Biochemist: The target is an ATPase from Prochlorothrix hollandica: MVAGTREPGGKYEEALPLLERSLAIREQELGANDPSTATSLNNLALLYQSMGRYEEALPLFQRAVEIATQTLGPDHPNTQLFKQNLQILRDSLNP

The starting binder is an 82-residue minibinder: SFLEVFLYILLSQEAVANKEQKKHPKNSKKFNDAYSKYNVAVQKLRYELKKLSEKGVSDEELKKIAKEKLSEIQKEFKKELQ

Computed backbone of the complex, before any changes:
Amino acid sequence: MVAGTREPGGKYEEALPLLERSLAIREQELGANDPSTATSLNNLALLYQSMGRYEEALPLFQRAVEIATQTLGPDHPNTQLFKQNLQILRDSLNP
Amino acid sequence: SFLEVFLYILLSQEAVANKEQKKHPKNSKKFNDAYSKYNVAVQKLRYELKKLSEKGVSDEELKKIAKEKLSEIQKEFKKELQ
Repeated sequence: MVAGTREPGGKYEEALPLLERSLAIREQELGANDPSTATSLNNLALLYQSMGRYEEALPLFQRAVEIATQTLGPDHPNTQLFKQNLQILRDSLNP
Repeated sequence: SFLEVFLYILLSQEAVANKEQKKHPKNSKKFNDAYSKYNVAVQKLRYELKKLSEKGVSDEELKKIAKEKLSEIQKEFKKELQ
């Protein structure tokens, strides 16, 4: 990796494993269906989306919405924000 | 760039949340309620900064706003956990 040509991709390489580990810890400690796990899924999906990796972001956004809907309800502010994020990704896939 | 601001916010959000989670038992209603408000506030900040970036606000100013506003949001998060 050349320091003088460091691209945003290098910062993604540092950020991605941190968010993946955070998700794994939450799934193990709190469970796959905990509202905190849904937040970690949403944040990891946002990172994949910013990298242009839409196919990897999509199922994570979908999972976050499912968990938040079941645990917090469809009208909860977090559920609405996760749905908004999912819709933004879908719009970028089908402009 | 906006990407640097975005990553800063995202990583800081997760780091603070993880640190505070360790101080609270599983399924704490108090933690879950505070965390939900925290996440909403952080997402609103990200959207506002993205809009400012689209209007041409400099990267230096965006970083300054992000640092100041995120610190305020995190202080409120911690206050709610007291």

Where do they meet?

Structural biologist: On a mostly helical target surface. The binder's first helix lies along target Tyr12, Leu19, Arg26 and Asn43, and its second reaches Thr39, Leu81 and Asn85. All structures and outcomes here are model predictions, so experiments might show something different.

Biochemist: Each trial swaps binder residues in the incumbent, the best design so far. What does Phe6Ala/Tyr47Asn do?

Structural biologist: Predicted binding is greatly reduced. Ala6 cannot reach target Leu46, Leu47 and Ser50 as the phenyl ring does. Asn47 touches target Leu81 but gives up tyrosine's contact with Gln84 and hydrogen bond to Asn85. Either loss could matter.

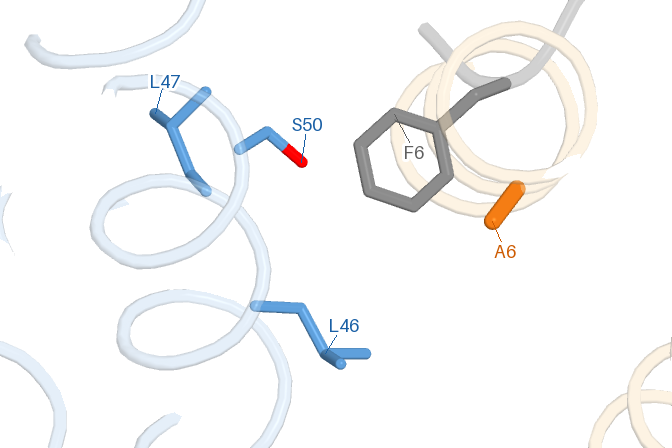
Phe6Ala beside target Leu46, Leu47 and Ser50, with the old side chain gray, the new orange and target residues blue. The close-ups each come from a single predicted structure, whose polar contacts are dashed; only those that persist from model to model count as bonds in the text.

Biochemist: And Phe6Leu/Gln43Phe?

Structural biologist: Predicted binding is reduced. Leu6 only grazes target Leu46 and Ser50. Phe43 still rests against target Leu81, but has no amide to hydrogen-bond with Asn85.

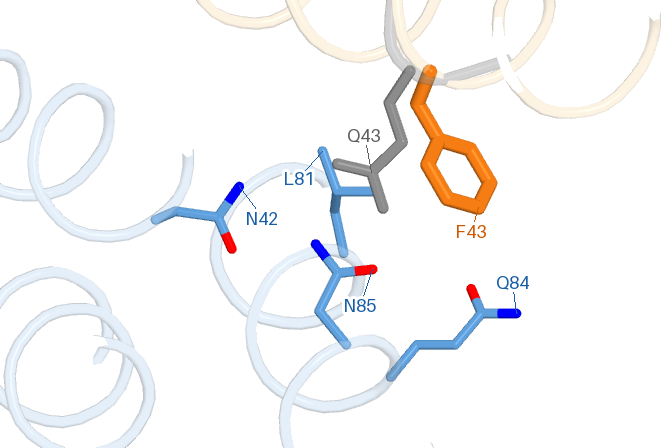
Gln43Phe near target Leu81, Gln84 and Asn85.

Biochemist: What about Glu14Ser/Asn27Arg?

Structural biologist: This reduces predicted binding. Ser14 keeps the hydrogen bond to target Ser22 but is too short for Leu19 and Asn43. Arg27 gains contact with target Leu30 and a salt bridge to Asp34, apparently without compensating.

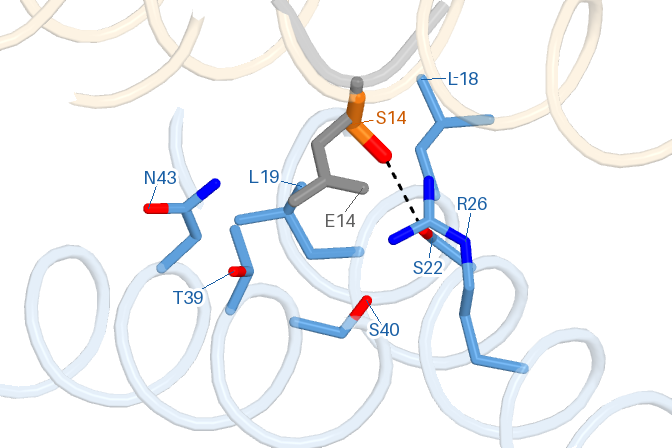
Glu14Ser among target Leu19, Ser22 and Asn43.

Biochemist: Glu4Pro/Gln21Arg?

Structural biologist: Predicted binding is essentially unchanged, so the incumbent stays. Pro4 drops the salt bridge to target Lys11, while Arg21 lies against Leu30 as glutamine does. That bridge may be dispensable, unless the swaps offset each other.

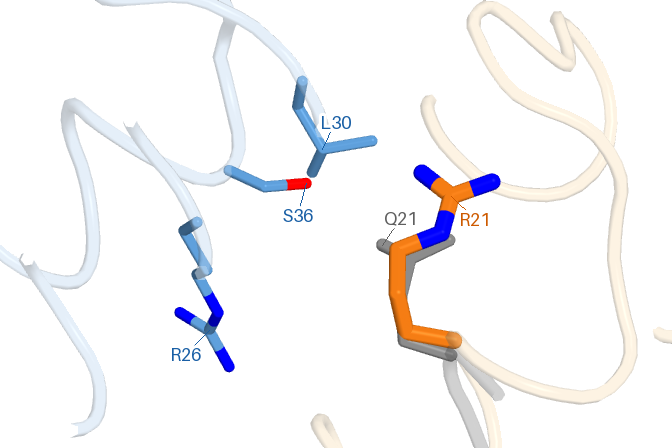
Gln21Arg near target Arg26 and Leu30.

Biochemist: How does Leu10Phe/Phe31Arg fare?

Structural biologist: Predicted binding is sharply reduced. Leu10 nestles among target Leu19, Asn43 and Leu47; the bulkier ring loses Leu47, suggesting a poorer fit. Position 31 merely brushes the target either way, though removing its ring could disturb the binder itself.

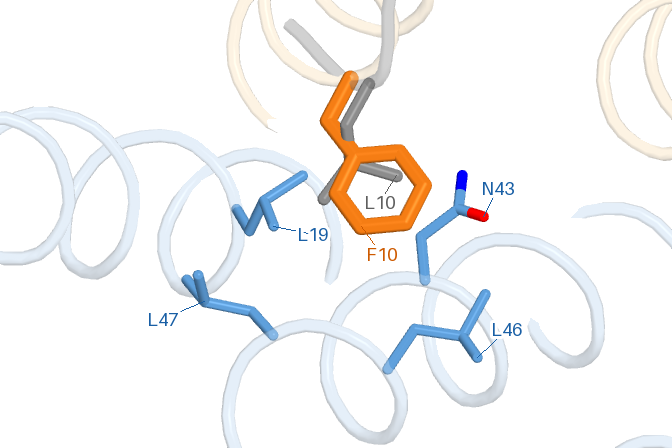
Leu10Phe among target Leu19, Asn43 and Leu47.

Biochemist: Gln21Phe/Ser36His?

Structural biologist: The pair reduces predicted binding. Phe21 leaves target Leu30 for Ile25 and Glu29. His36 leans on target Pro35, forfeiting the small hydroxyl's hydrogen bond to Asn78.

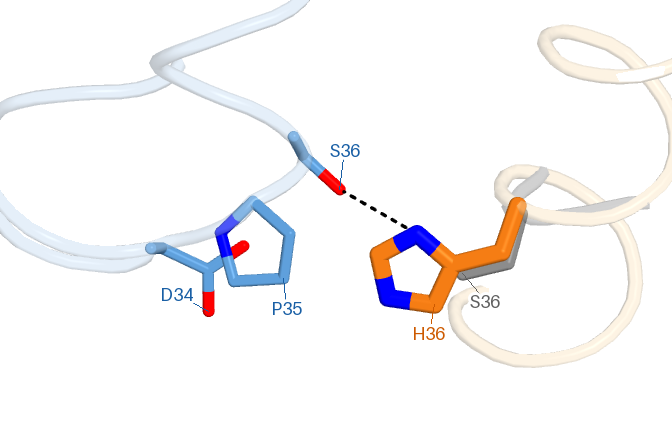
Ser36His near target Asp34 and Pro35, with the old binder laid onto the new pose.

Biochemist: What happens with Leu3Ala/Leu10Val?

Structural biologist: Predicted binding is reduced. Ala3 keeps target Tyr12 and adds Pro8, but the shorter Val10 misses Leu47. With phenylalanine missing it too, leucine's shape may suit this spot best.

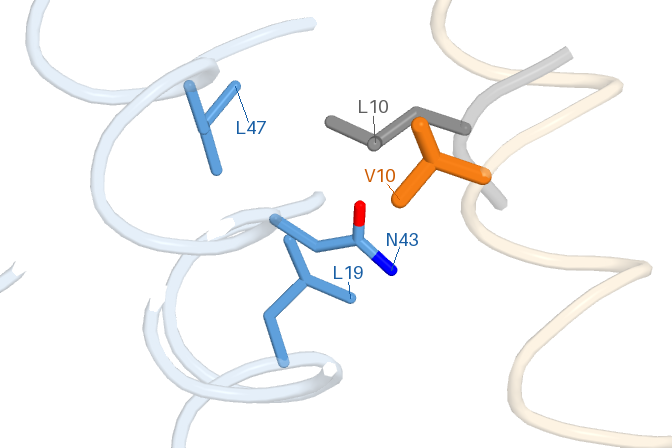
Leu10Val among target Leu19, Asn43 and Leu47.

Biochemist: And Leu3Asn/Pro25Lys?

Structural biologist: Predicted binding is improved, making this the incumbent. Asn3 stays against target Tyr12 and adds a hydrogen bond that leucine cannot make. In the binder's loop, Lys25 forms a salt bridge with target Glu29, where proline has no lasting contact. Either could be responsible.

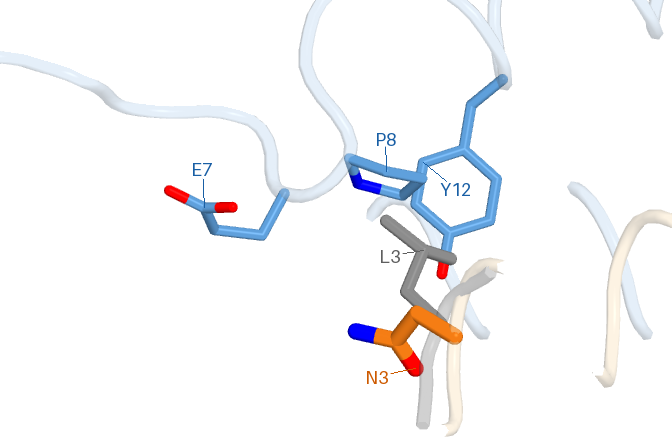
Leu3Asn beside target Pro8 and Tyr12.

Biochemist: Glu14Tyr/Ser36Tyr?

Structural biologist: Predicted binding is greatly reduced, and the binder's placement is too uncertain to assign contacts. In the incumbent, Glu14 hydrogen-bonds to target Ser22, Ser40 and Asn43 and pairs with Arg26, while binder Ser36 bonds to Asn78. Large rings plausibly crowd these polar sites.

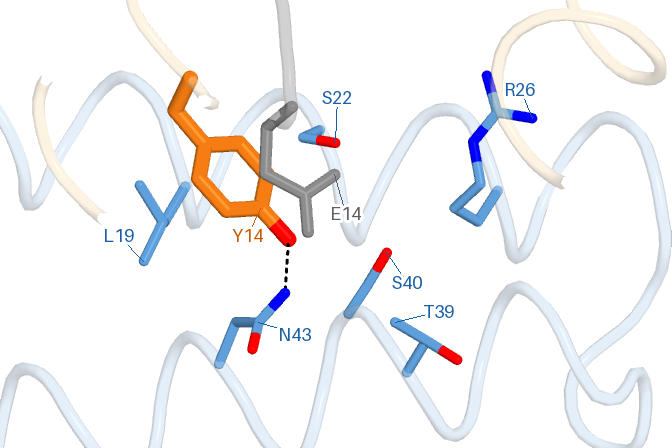
Glu14Tyr with target Ser22, Arg26, Ser40 and Asn43.

Biochemist: What of Gln13Asp/Lys25Glu?

Structural biologist: Here predicted binding is reduced. Asp13 preserves the hydrogen bond to target Asn43, but Glu25 loses the salt bridge to Glu29. Putting an acid near another acid is a likely cost, though it is not tested alone.

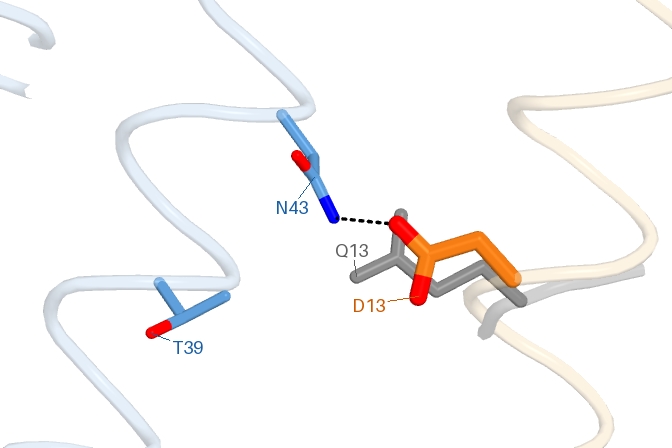
Gln13Asp beside target Thr39 and Asn43.

Biochemist: Asn3His/Leu10Val?

Structural biologist: They reduce predicted binding. His3 touches target Pro8 and Tyr12 without asparagine's hydrogen bond, and Val10 again falls short of Leu47.

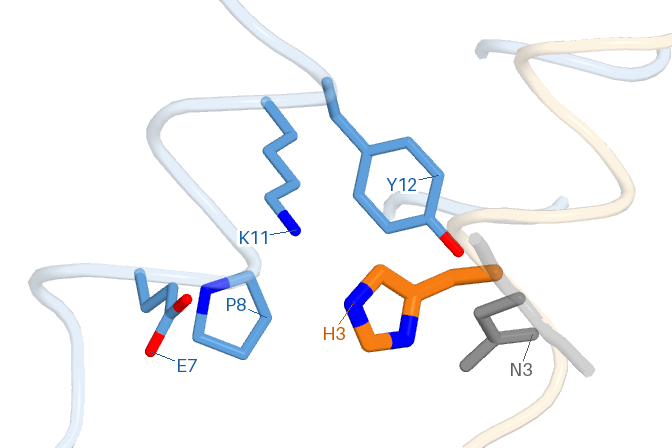
Asn3His near target Pro8 and Tyr12.

Biochemist: How about Leu11Met/Asn18Asp?

Structural biologist: Predicted binding is improved, and both swaps join the incumbent. Flexible Met11 keeps target Ala15 and Leu18 and extends to the target's Glu14. Asp18 retains target Ser22 and Ile25 while turning a hydrogen bond with Arg26 into a salt bridge. That charge match may help, but the swaps share the result.

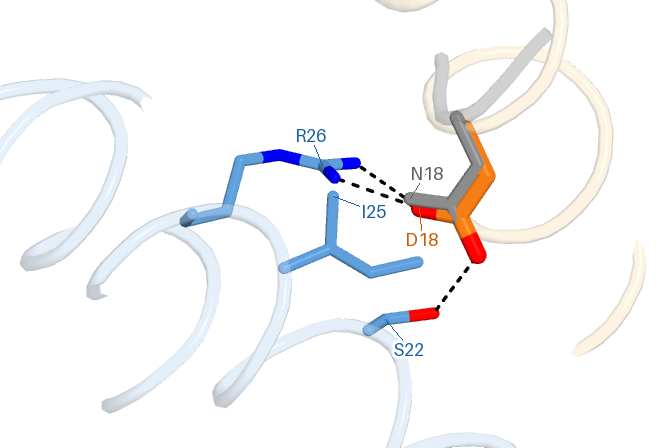
Asn18Asp beside target Ser22, Ile25 and Arg26.

Biochemist: Ala17Ile/Asn32Thr?

Structural biologist: Predicted binding is much reduced, and the binder shifts on the target. Thr32 loses asparagine's hydrogen bonds to target Asp34 and Ser36. Ile17 only skims target Arg26 and Thr39, so its bulk buys little and may contribute to the displacement.

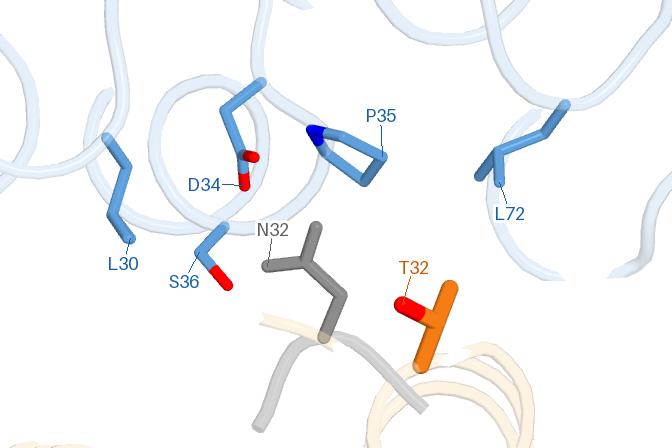
Asn32Thr near target Asp34, Pro35 and Ser36.

Biochemist: And Gln21Trp/Lys25Arg?

Structural biologist: These strongly reduce predicted binding. Trp21 keeps target Leu30 but trades a hydrogen bond with Arg26 for one with Glu29, and Arg25 maintains the Glu29 salt bridge. Binder Asp18 and Phe31 lose some packing, yet the contacts do not fully explain so large a drop.

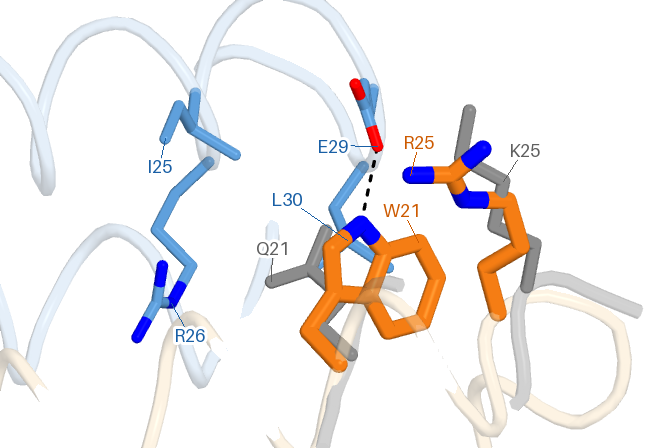
Gln21Trp/Lys25Arg around target Arg26, Glu29 and Leu30.

Biochemist: What does Gln13Ser/Gln21Ile give?

Structural biologist: Predicted binding is greatly reduced. Ser13 no longer reaches target Asn43, and Ile21 touches Arg26 and Leu30 but cannot hydrogen-bond through its side chain. Losing both amides probably undermines the polar network.

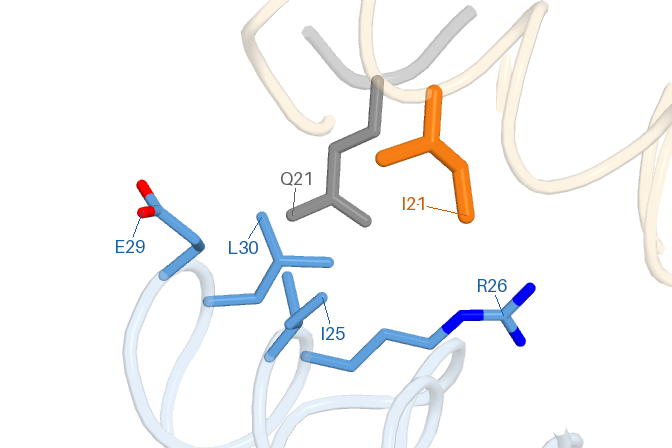
Gln21Ile near target Arg26 and Leu30.

Biochemist: Phe6Leu/Ala15Lys?

Structural biologist: Predicted binding is improved, giving a new incumbent. Leu6 again makes only light contact with target Leu46 and Ser50, but the long Lys15 reaches Leu18, which alanine cannot. Binder Leu7 also gains target Ala15 and Leu47, and Asn3 bonds to the backbone of target Ser50. The ring at position 6 thus seems dispensable here, perhaps because its neighbors settle closer.

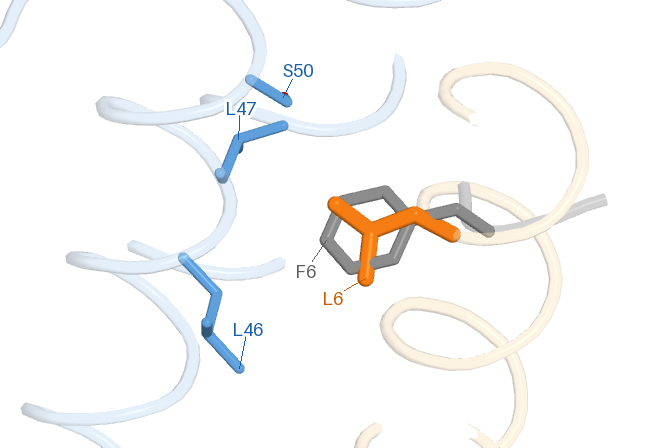
Phe6Leu beside target Leu46, Leu47 and Ser50.

Biochemist: Which design is best overall?

Structural biologist: That one, carrying Leu3Asn/Phe6Leu/Leu11Met/Ala15Lys/Asn18Asp/Pro25Lys. Its predicted binding is greatly improved over the start, and its interface is modelled with confidence: SFNEVLLYILMSQEKVADKEQKKHKKNSKKFNDAYSKYNVAVQKLRYELKKLSEKGVSDEELKKIAKEKLSEIQKEFKKELQ

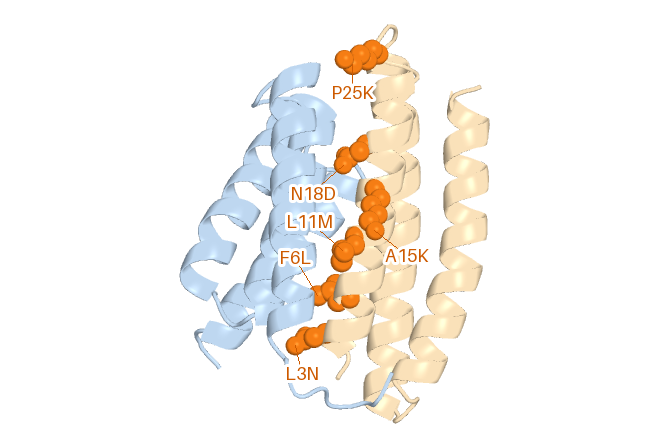
The final complex, target pale blue and binder pale orange, with side chains that differ from the start as orange spheres.

Biochemist: So what does this target want?

Structural biologist: The predictions favor hydrophobic packing next to well-matched polar groups, although paired swaps leave individual credit uncertain. On the binder's first helix, Leu7, Leu10 and Met11 cover the target's patch of Ala15, Leu18, Leu19 and Leu47, with Lys15 at its edge and Asn3 bonding to Tyr12. Binder Gln13 and Glu14 reach target Asn43, acids at positions 14 and 18 pair with Arg26, and a positive charge at 25 meets Glu29.

On the binder's second helix, they favor Asn32 for target Asp34 and Ser36, a small hydroxyl at 36 for Asn78, and Gln43 and Tyr47 against Leu81, with the tyrosine bonding to Asn85.

Avoid enlarging or shortening binder Leu10, replacing Glu14, putting rings at 36, making 25 acidic, or placing bulky hydrophobic residues at 21, where the long, polar glutamine and arginine both appear tolerated.